# Side-chain replacements in an antibody against a heavy metal transporter

The surface covered by this antibody Fv comprised two helical stretches and adjoining loops of a heavy metal transporter from Candidatus Woesearchaeota. It combined acidic side chains with a patch of methionine, leucine and cysteine.

Target sequence, possibly a single domain: MKTINIQTTGMHCSSCEMLVSEALEDLPGVSKAAADHKTGKISVTFDEQQSSVEAIKDCIKEQGYEA

Starting antibody: VH: QVQLQESGPGLVKPSETLSLTCTVSGGKMSGYFQLWGWIRQPPGKGLEWIGSIQASGSTYYNPSLKSRVTISVDTSKNQFSLKMNSMTAADTAVYYCARGRLMLGPYSDRISSAKIEYWGQGTLVTVSS VL: QSALTQPPSVSGAPGQRVAISCTGSSANIGEGSSVHWYQQLPRTAPKLLIYGNDRRLSGVPDRFSGSQSGTSASLVITGLQPEDEADYFCQSTDGSTLISVFGTGTKVTVL

All structures and outcomes were computed, and none was measured experimentally. Heavy- and light-chain residues carry the prefixes H: and L:, unprefixed residues belong to the target, and each chain is numbered sequentially. Each mutant was built from and compared with the reference, the best design up to that point.

## Mutant 1

H:glycine 105 was changed to leucine and H:aspartate 109 to threonine. The glycine had no steady contact, while the aspartate lay against Cys13. The pair rendered the binder less sticky in the prediction. H:Thr109 still touched Cys13, H:Leu105 found no partner, and H:Tyr107 gained packing against Gly10 and His12. These contacts did not explain the loss.

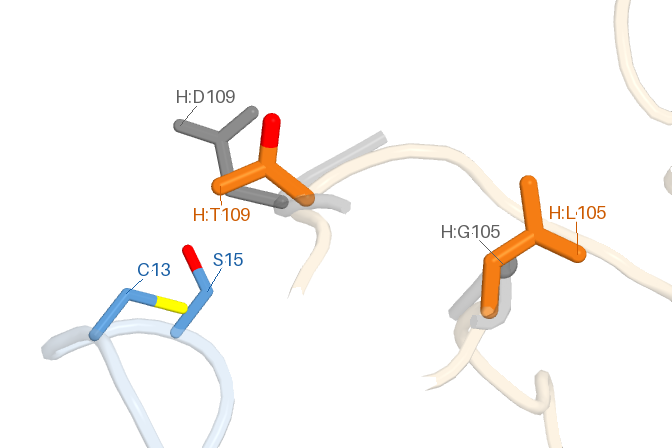
H:Gly105 to leucine and H:Asp109 to threonine near Cys13 and Ser15, with old side chains gray, new ones orange and target residues blue. The close-ups each come from a single predicted structure, whose polar contacts are dashed; the text follows the consensus of the predictions, so the two can differ.

## Mutant 2

H:glycine 31, which grazed Glu22, was changed to serine, and L:leucine 57, which packed against Glu62, to valine. With these replacements, predicted binding was greatly weakened. No reliable pose emerged, so the cause could not be traced.

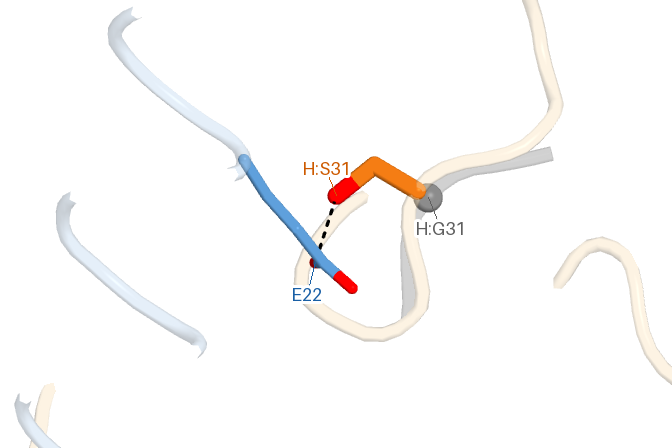
H:Gly31 to serine, with Glu22.

## Mutant 3

H:phenylalanine 33 was changed to tyrosine and H:glutamine 34 to glutamate. The phenylalanine covered Met18, Leu19 and Glu22, its backbone hydrogen-bonding to Glu22, while the glutamine bonded to Asp26. The computed effect on binding was negative. Tyrosine preserved the ring's contacts, but H:Glu34 put a negative charge beside Glu22 and Asp26, making repulsion the likely cause.

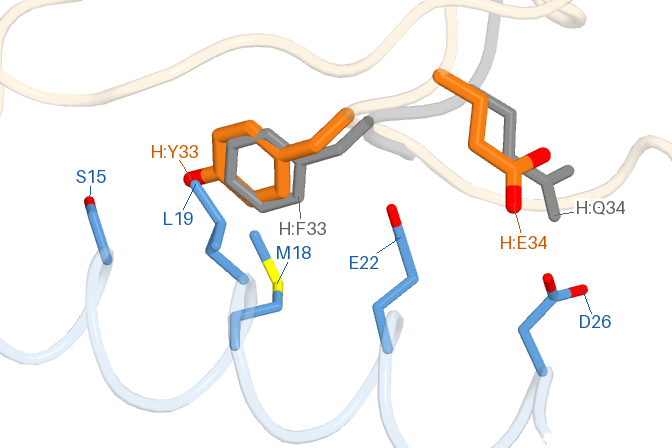
H:Phe33 to tyrosine and H:Gln34 to glutamate, with Met18, Leu19, Glu22 and Asp26.

## Mutant 4

H:tyrosine 32, which rested on Met18 and bonded to Glu22 through its backbone, was changed to arginine. This left the modelled binder about as sticky as the reference. Arginine kept both interactions, suggesting that neither required a ring.

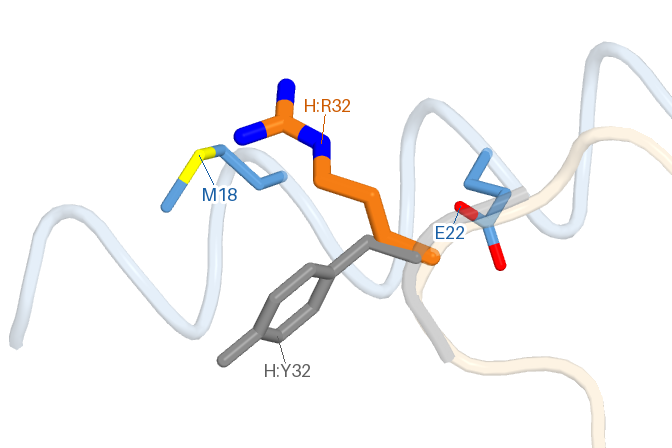
H:Tyr32 to arginine, with Met18 and Glu22.

## Mutant 5

H:serine 108 was changed to leucine and H:aspartate 109 to isoleucine. The serine's backbone bonded to His12, and the aspartate touched Cys13. Once both were introduced, predicted binding was weakened. The complex could not be modelled confidently, leaving the role of each hydrophobic side chain unclear.

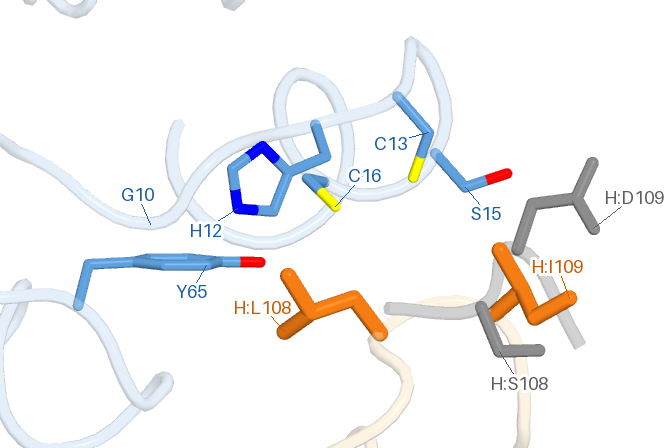
H:Ser108 to leucine and H:Asp109 to isoleucine, with His12, Cys13 and their neighbours.

## Mutant 6

H:lysine 115, hydrogen-bonded to the backbone of Glu62, was changed to asparagine. The predicted effect was negative. Asparagine made no steady contact, probably because it was too short, and the bond from H:Gln34 to Asp26 also disappeared.

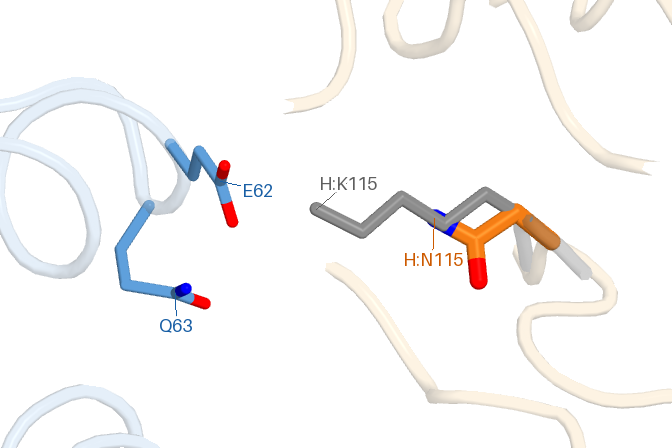
H:Lys115 to asparagine, with Glu62 and Gln63.

## Mutant 7

H:lysine 115 was changed to arginine and L:tyrosine 51 to threonine. Both had bonded to the Glu62 backbone, and the tyrosine, a framework residue, also bonded to the Lys61 backbone and packed against Glu62. Together the replacements made the binder stickier in the model, and this mutant became the reference.

H:Arg115 kept the backbone bond and added one to Gln63, as its long, branched donor group allows. L:Thr51 retained only the packing, while the L:Ser58 backbone gained a bond to Glu62 and H:Gln34 lost its bond to Asp26. Arginine's reach plausibly helped, but neither replacement was tested alone.

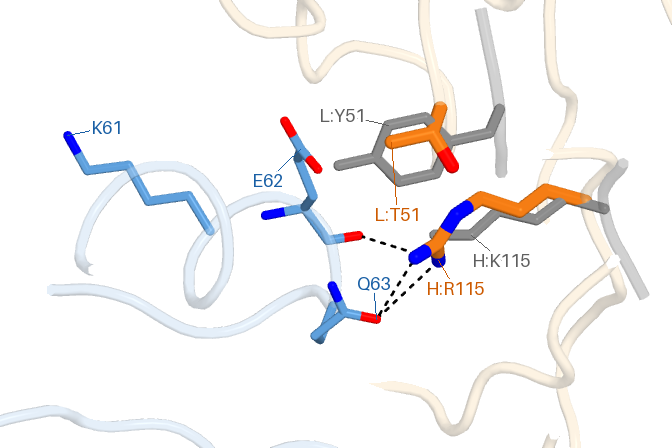
H:Lys115 to arginine and L:Tyr51 to threonine, with Lys61, Glu62 and Gln63.

## Mutant 8

H:phenylalanine 33, spanning Met18, Leu19 and Glu22, was changed to leucine. With this replacement, computed binding fell sharply. Leucine held Leu19 and Glu22 but missed Met18, and contacts shifted elsewhere, with H:Arg115 releasing Gln63. A broad aromatic face probably seated the binder on this helix better than a smaller, branched chain could.

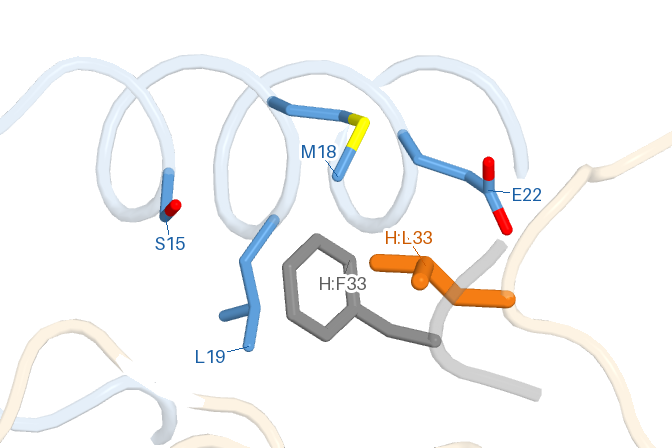
H:Phe33 to leucine, with Met18, Leu19 and Glu22.

## Mutant 9

H:serine 108, whose backbone bonded to His12, was changed to isoleucine. The predicted effect was neutral. Isoleucine only brushed His12, so the lost bond had apparently contributed little.

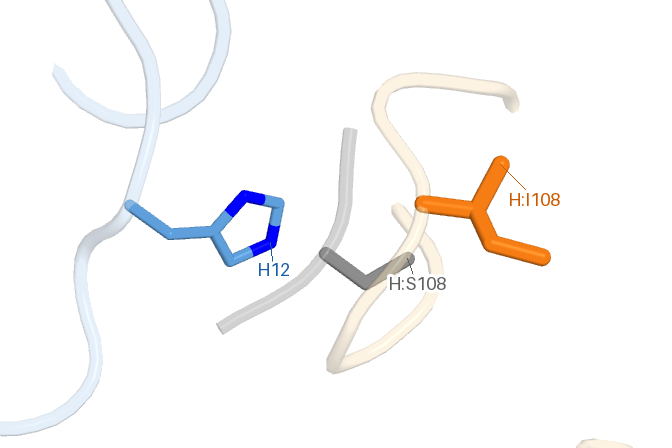
H:Ser108 to isoleucine, with His12.

## Mutant 10

H:tyrosine 32 was changed to serine and L:glutamate 31 to alanine. The tyrosine touched Met18 and Glu22, whereas the glutamate had no steady partner. The pair left the binder about equally sticky in the prediction. H:Ser32 gave up Met18 but kept the backbone bond to Glu22, which needs no particular side chain. New contacts from L:Arg55 to Tyr65 and Glu66 may have offset any loss.

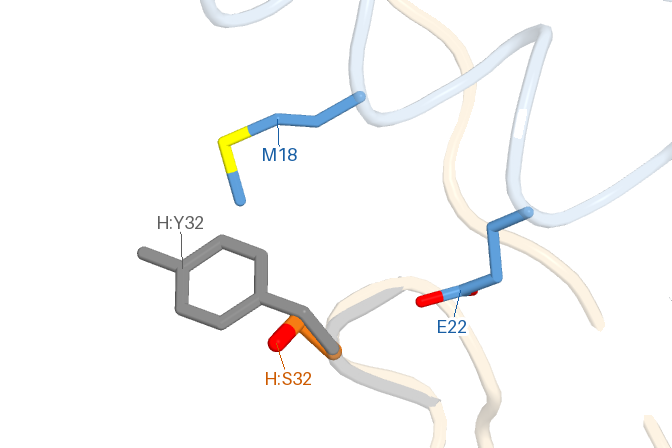
H:Tyr32 to serine, with Met18 and Glu22.

## Mutant 11

H:phenylalanine 33, lying over Met18, Leu19 and Glu22, was changed to tyrosine, and L:arginine 55 to lysine. The arginine had bonded to the backbones of Lys61 and Gly64 and packed against Gly64. Modelled binding was essentially unchanged. Tyrosine again reproduced the ring's contacts, while L:Lys55 merely grazed Lys61. This tolerance of tyrosine pointed toward H:Glu34 as the liability in mutant 3.

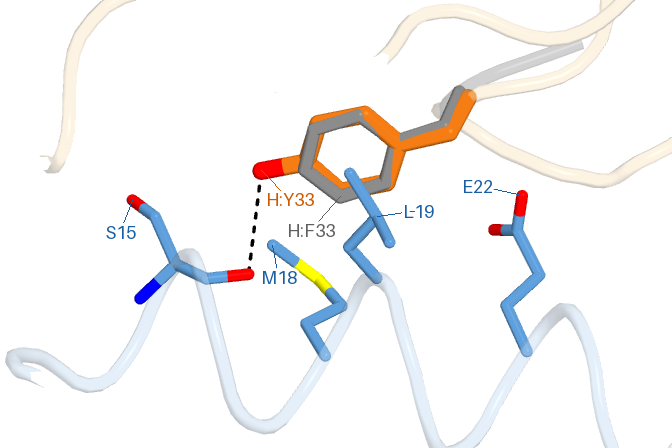
H:Phe33 to tyrosine, with Met18, Leu19 and Glu22.

## Mutant 12

H:tyrosine 32, beside Met18 and Glu22, was changed to arginine, and H:arginine 101 to glutamine. H:Arg101 had formed salt bridges with Glu22 and Asp26 and packed against Leu19 and Ala23. The computed effect was negative. H:Arg32 kept the tyrosine's contacts, but H:Gln101 bonded instead to Gln63, which H:Arg115 released. Since H:Arg32 alone had been neutral in an earlier reference, the missing salt bridges were the likelier cause.

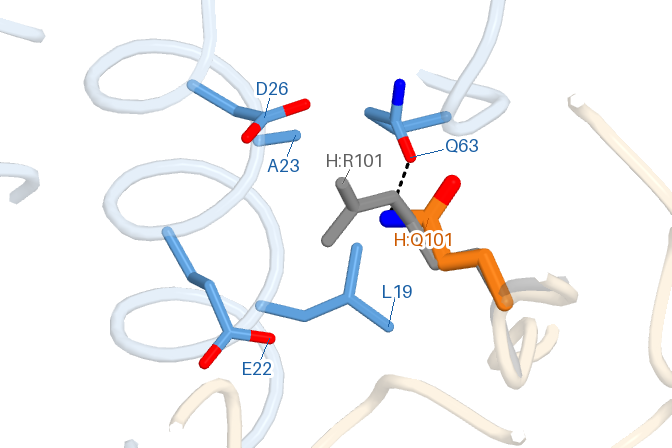
H:Arg101 to glutamine, with Leu19, Glu22, Ala23, Asp26 and Gln63.

## Mutant 13

H:glycine 31, in marginal contact with Glu22, was changed to isoleucine. This rendered the binder less sticky in the model. Isoleucine found no steady partner, while H:Ser30 moved onto Glu22 and H:Phe33 reached Ser15. The loop may have needed glycine's compactness or backbone freedom, which would also fit mutant 2.

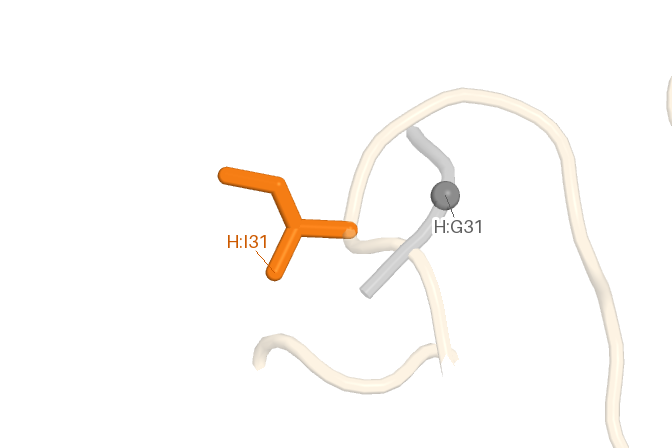
H:Gly31 to isoleucine, with the old binder laid onto the new pose and no target residue near enough to draw.

## Mutant 14

L:arginine 55, bonded to the backbones of Lys61 and Gly64, was changed to tyrosine. Predicted binding improved, and the mutant became the reference. The ring packed against Lys61 and Glu62, although contacts from H:Tyr32 to Met18, H:Arg101 to Leu19 and H:Ser108 to His12 lapsed. Covering the hydrocarbon portions of lysine and glutamate was apparently worth more than arginine's hydrogen bonds.

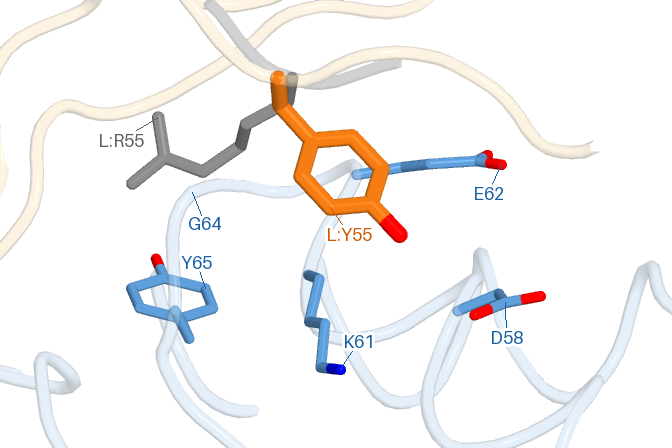
L:Arg55 to tyrosine, with Lys61, Glu62, Gly64 and their neighbours.

## Mutant 15

H:glycine 31, at the edge of Glu22, was changed to asparagine, and H:arginine 115, bonded to the Glu62 backbone and Gln63, to threonine. The computed effect was strongly negative. No dependable pose was obtained. Replacing this glycine and shortening H:115 had each been unfavorable before, so both may have contributed.

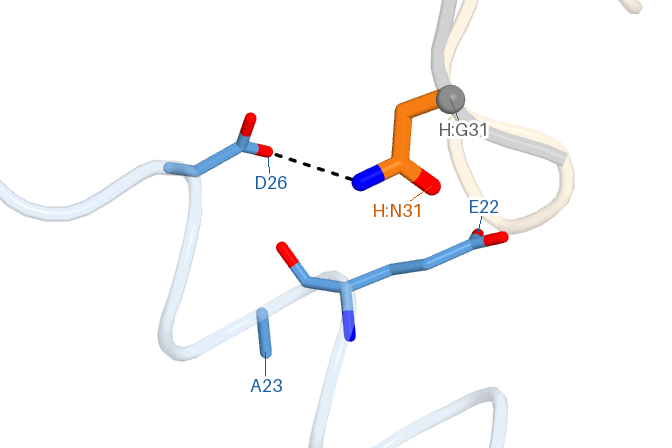
H:Gly31 to asparagine, with Glu22, Ala23 and Asp26.

## Mutant 16

H:glutamine 34, again bonded to Asp26 in this reference, was changed to leucine, and H:leucine 104, packed against Ser15, Cys16 and Leu19, to isoleucine. The pair made the binder stickier in the prediction and was carried into the reference. H:Leu34 scarcely touched Glu22, while H:Ile104 kept the packing and gained a bond from its backbone to Tyr65. Branching nearer the backbone may have positioned the loop better, but the replacements were not tested separately.

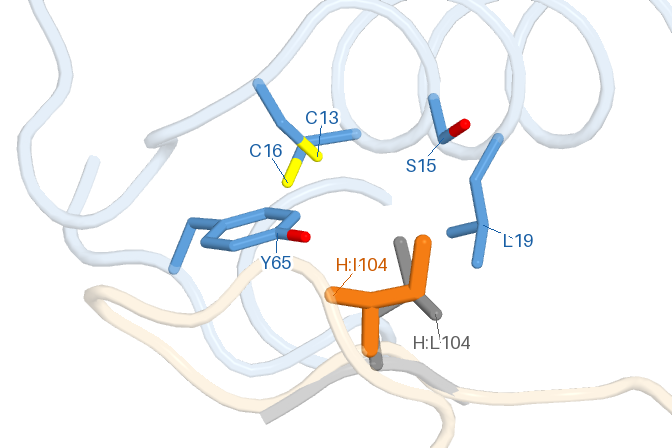
H:Leu104 to isoleucine, with Ser15, Cys16, Leu19 and Tyr65.

## Mutant 17

L:serine 100, which had no steady target contact, was changed to threonine. Computed binding stayed about the same. Threonine likewise found no partner, as expected of a conservative change outside the contact surface.

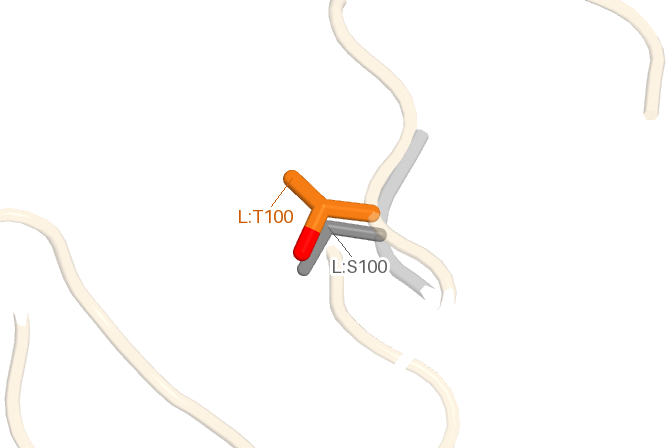
L:Ser100 to threonine, with no target residue near enough to draw.

## Mutant 18

H:arginine 101, which bridged Glu22 and Asp26 and touched Ala23, was changed to alanine, and L:leucine 57, now only skimming Glu62, to lysine. The predicted effect was negative. H:Ala101 made no steady contact. L:Lys57 and H:Arg115 gained salt bridges to Glu62, but that residue also came near the like charge of H:Glu117. As in mutant 12, losing H:Arg101 probably outweighed the new contacts.

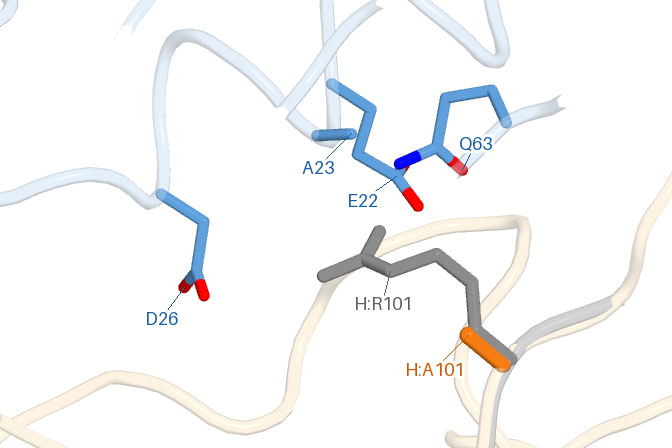
H:Arg101 to alanine, with Glu22, Ala23, Asp26 and Gln63.

## What the target asked of a binder

The best design was mutant 16, which accumulated H:Leu34, H:Ile104, H:Arg115, L:Thr51 and L:Tyr55. Its interface was modelled confidently, and it was predicted to bind far better than the starting antibody.

Final antibody: VH: QVQLQESGPGLVKPSETLSLTCTVSGGKMSGYFLLWGWIRQPPGKGLEWIGSIQASGSTYYNPSLKSRVTISVDTSKNQFSLKMNSMTAADTAVYYCARGRLMIGPYSDRISSARIEYWGQGTLVTVSS VL: QSALTQPPSVSGAPGQRVAISCTGSSANIGEGSSVHWYQQLPRTAPKLLITGNDYRLSGVPDRFSGSQSGTSASLVITGLQPEDEADYFCQSTDGSTLISVFGTGTKVTVL

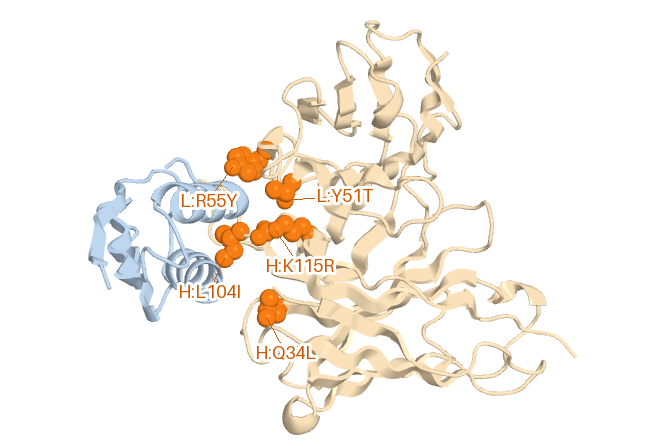
The final complex, with the target pale blue, the binder pale orange and side chains differing from the start as orange spheres.

On the first helix, the predictions favored an aromatic ring at H:33 over Met18 and Leu19, and a branched hydrophobic side chain at H:104 against Ser15, Cys16 and Leu19. They favored positive charge opposite the acids, with H:Arg101 bridging Glu22 and Asp26, joined at Asp26 by H:Arg99, which was never varied. On the second helix, they favored a long hydrogen-bond donor at H:115, reaching Gln63, and tyrosine at L:55, covering Lys61 and Glu62 beside the small L:Thr51.

H:32 and H:108 tolerated quite different side chains. The changes to avoid, according to the predictions, were replacing H:Gly31, exchanging the H:33 ring for leucine, shortening H:115, removing the charge at H:101 and placing an acid beside Glu22 and Asp26.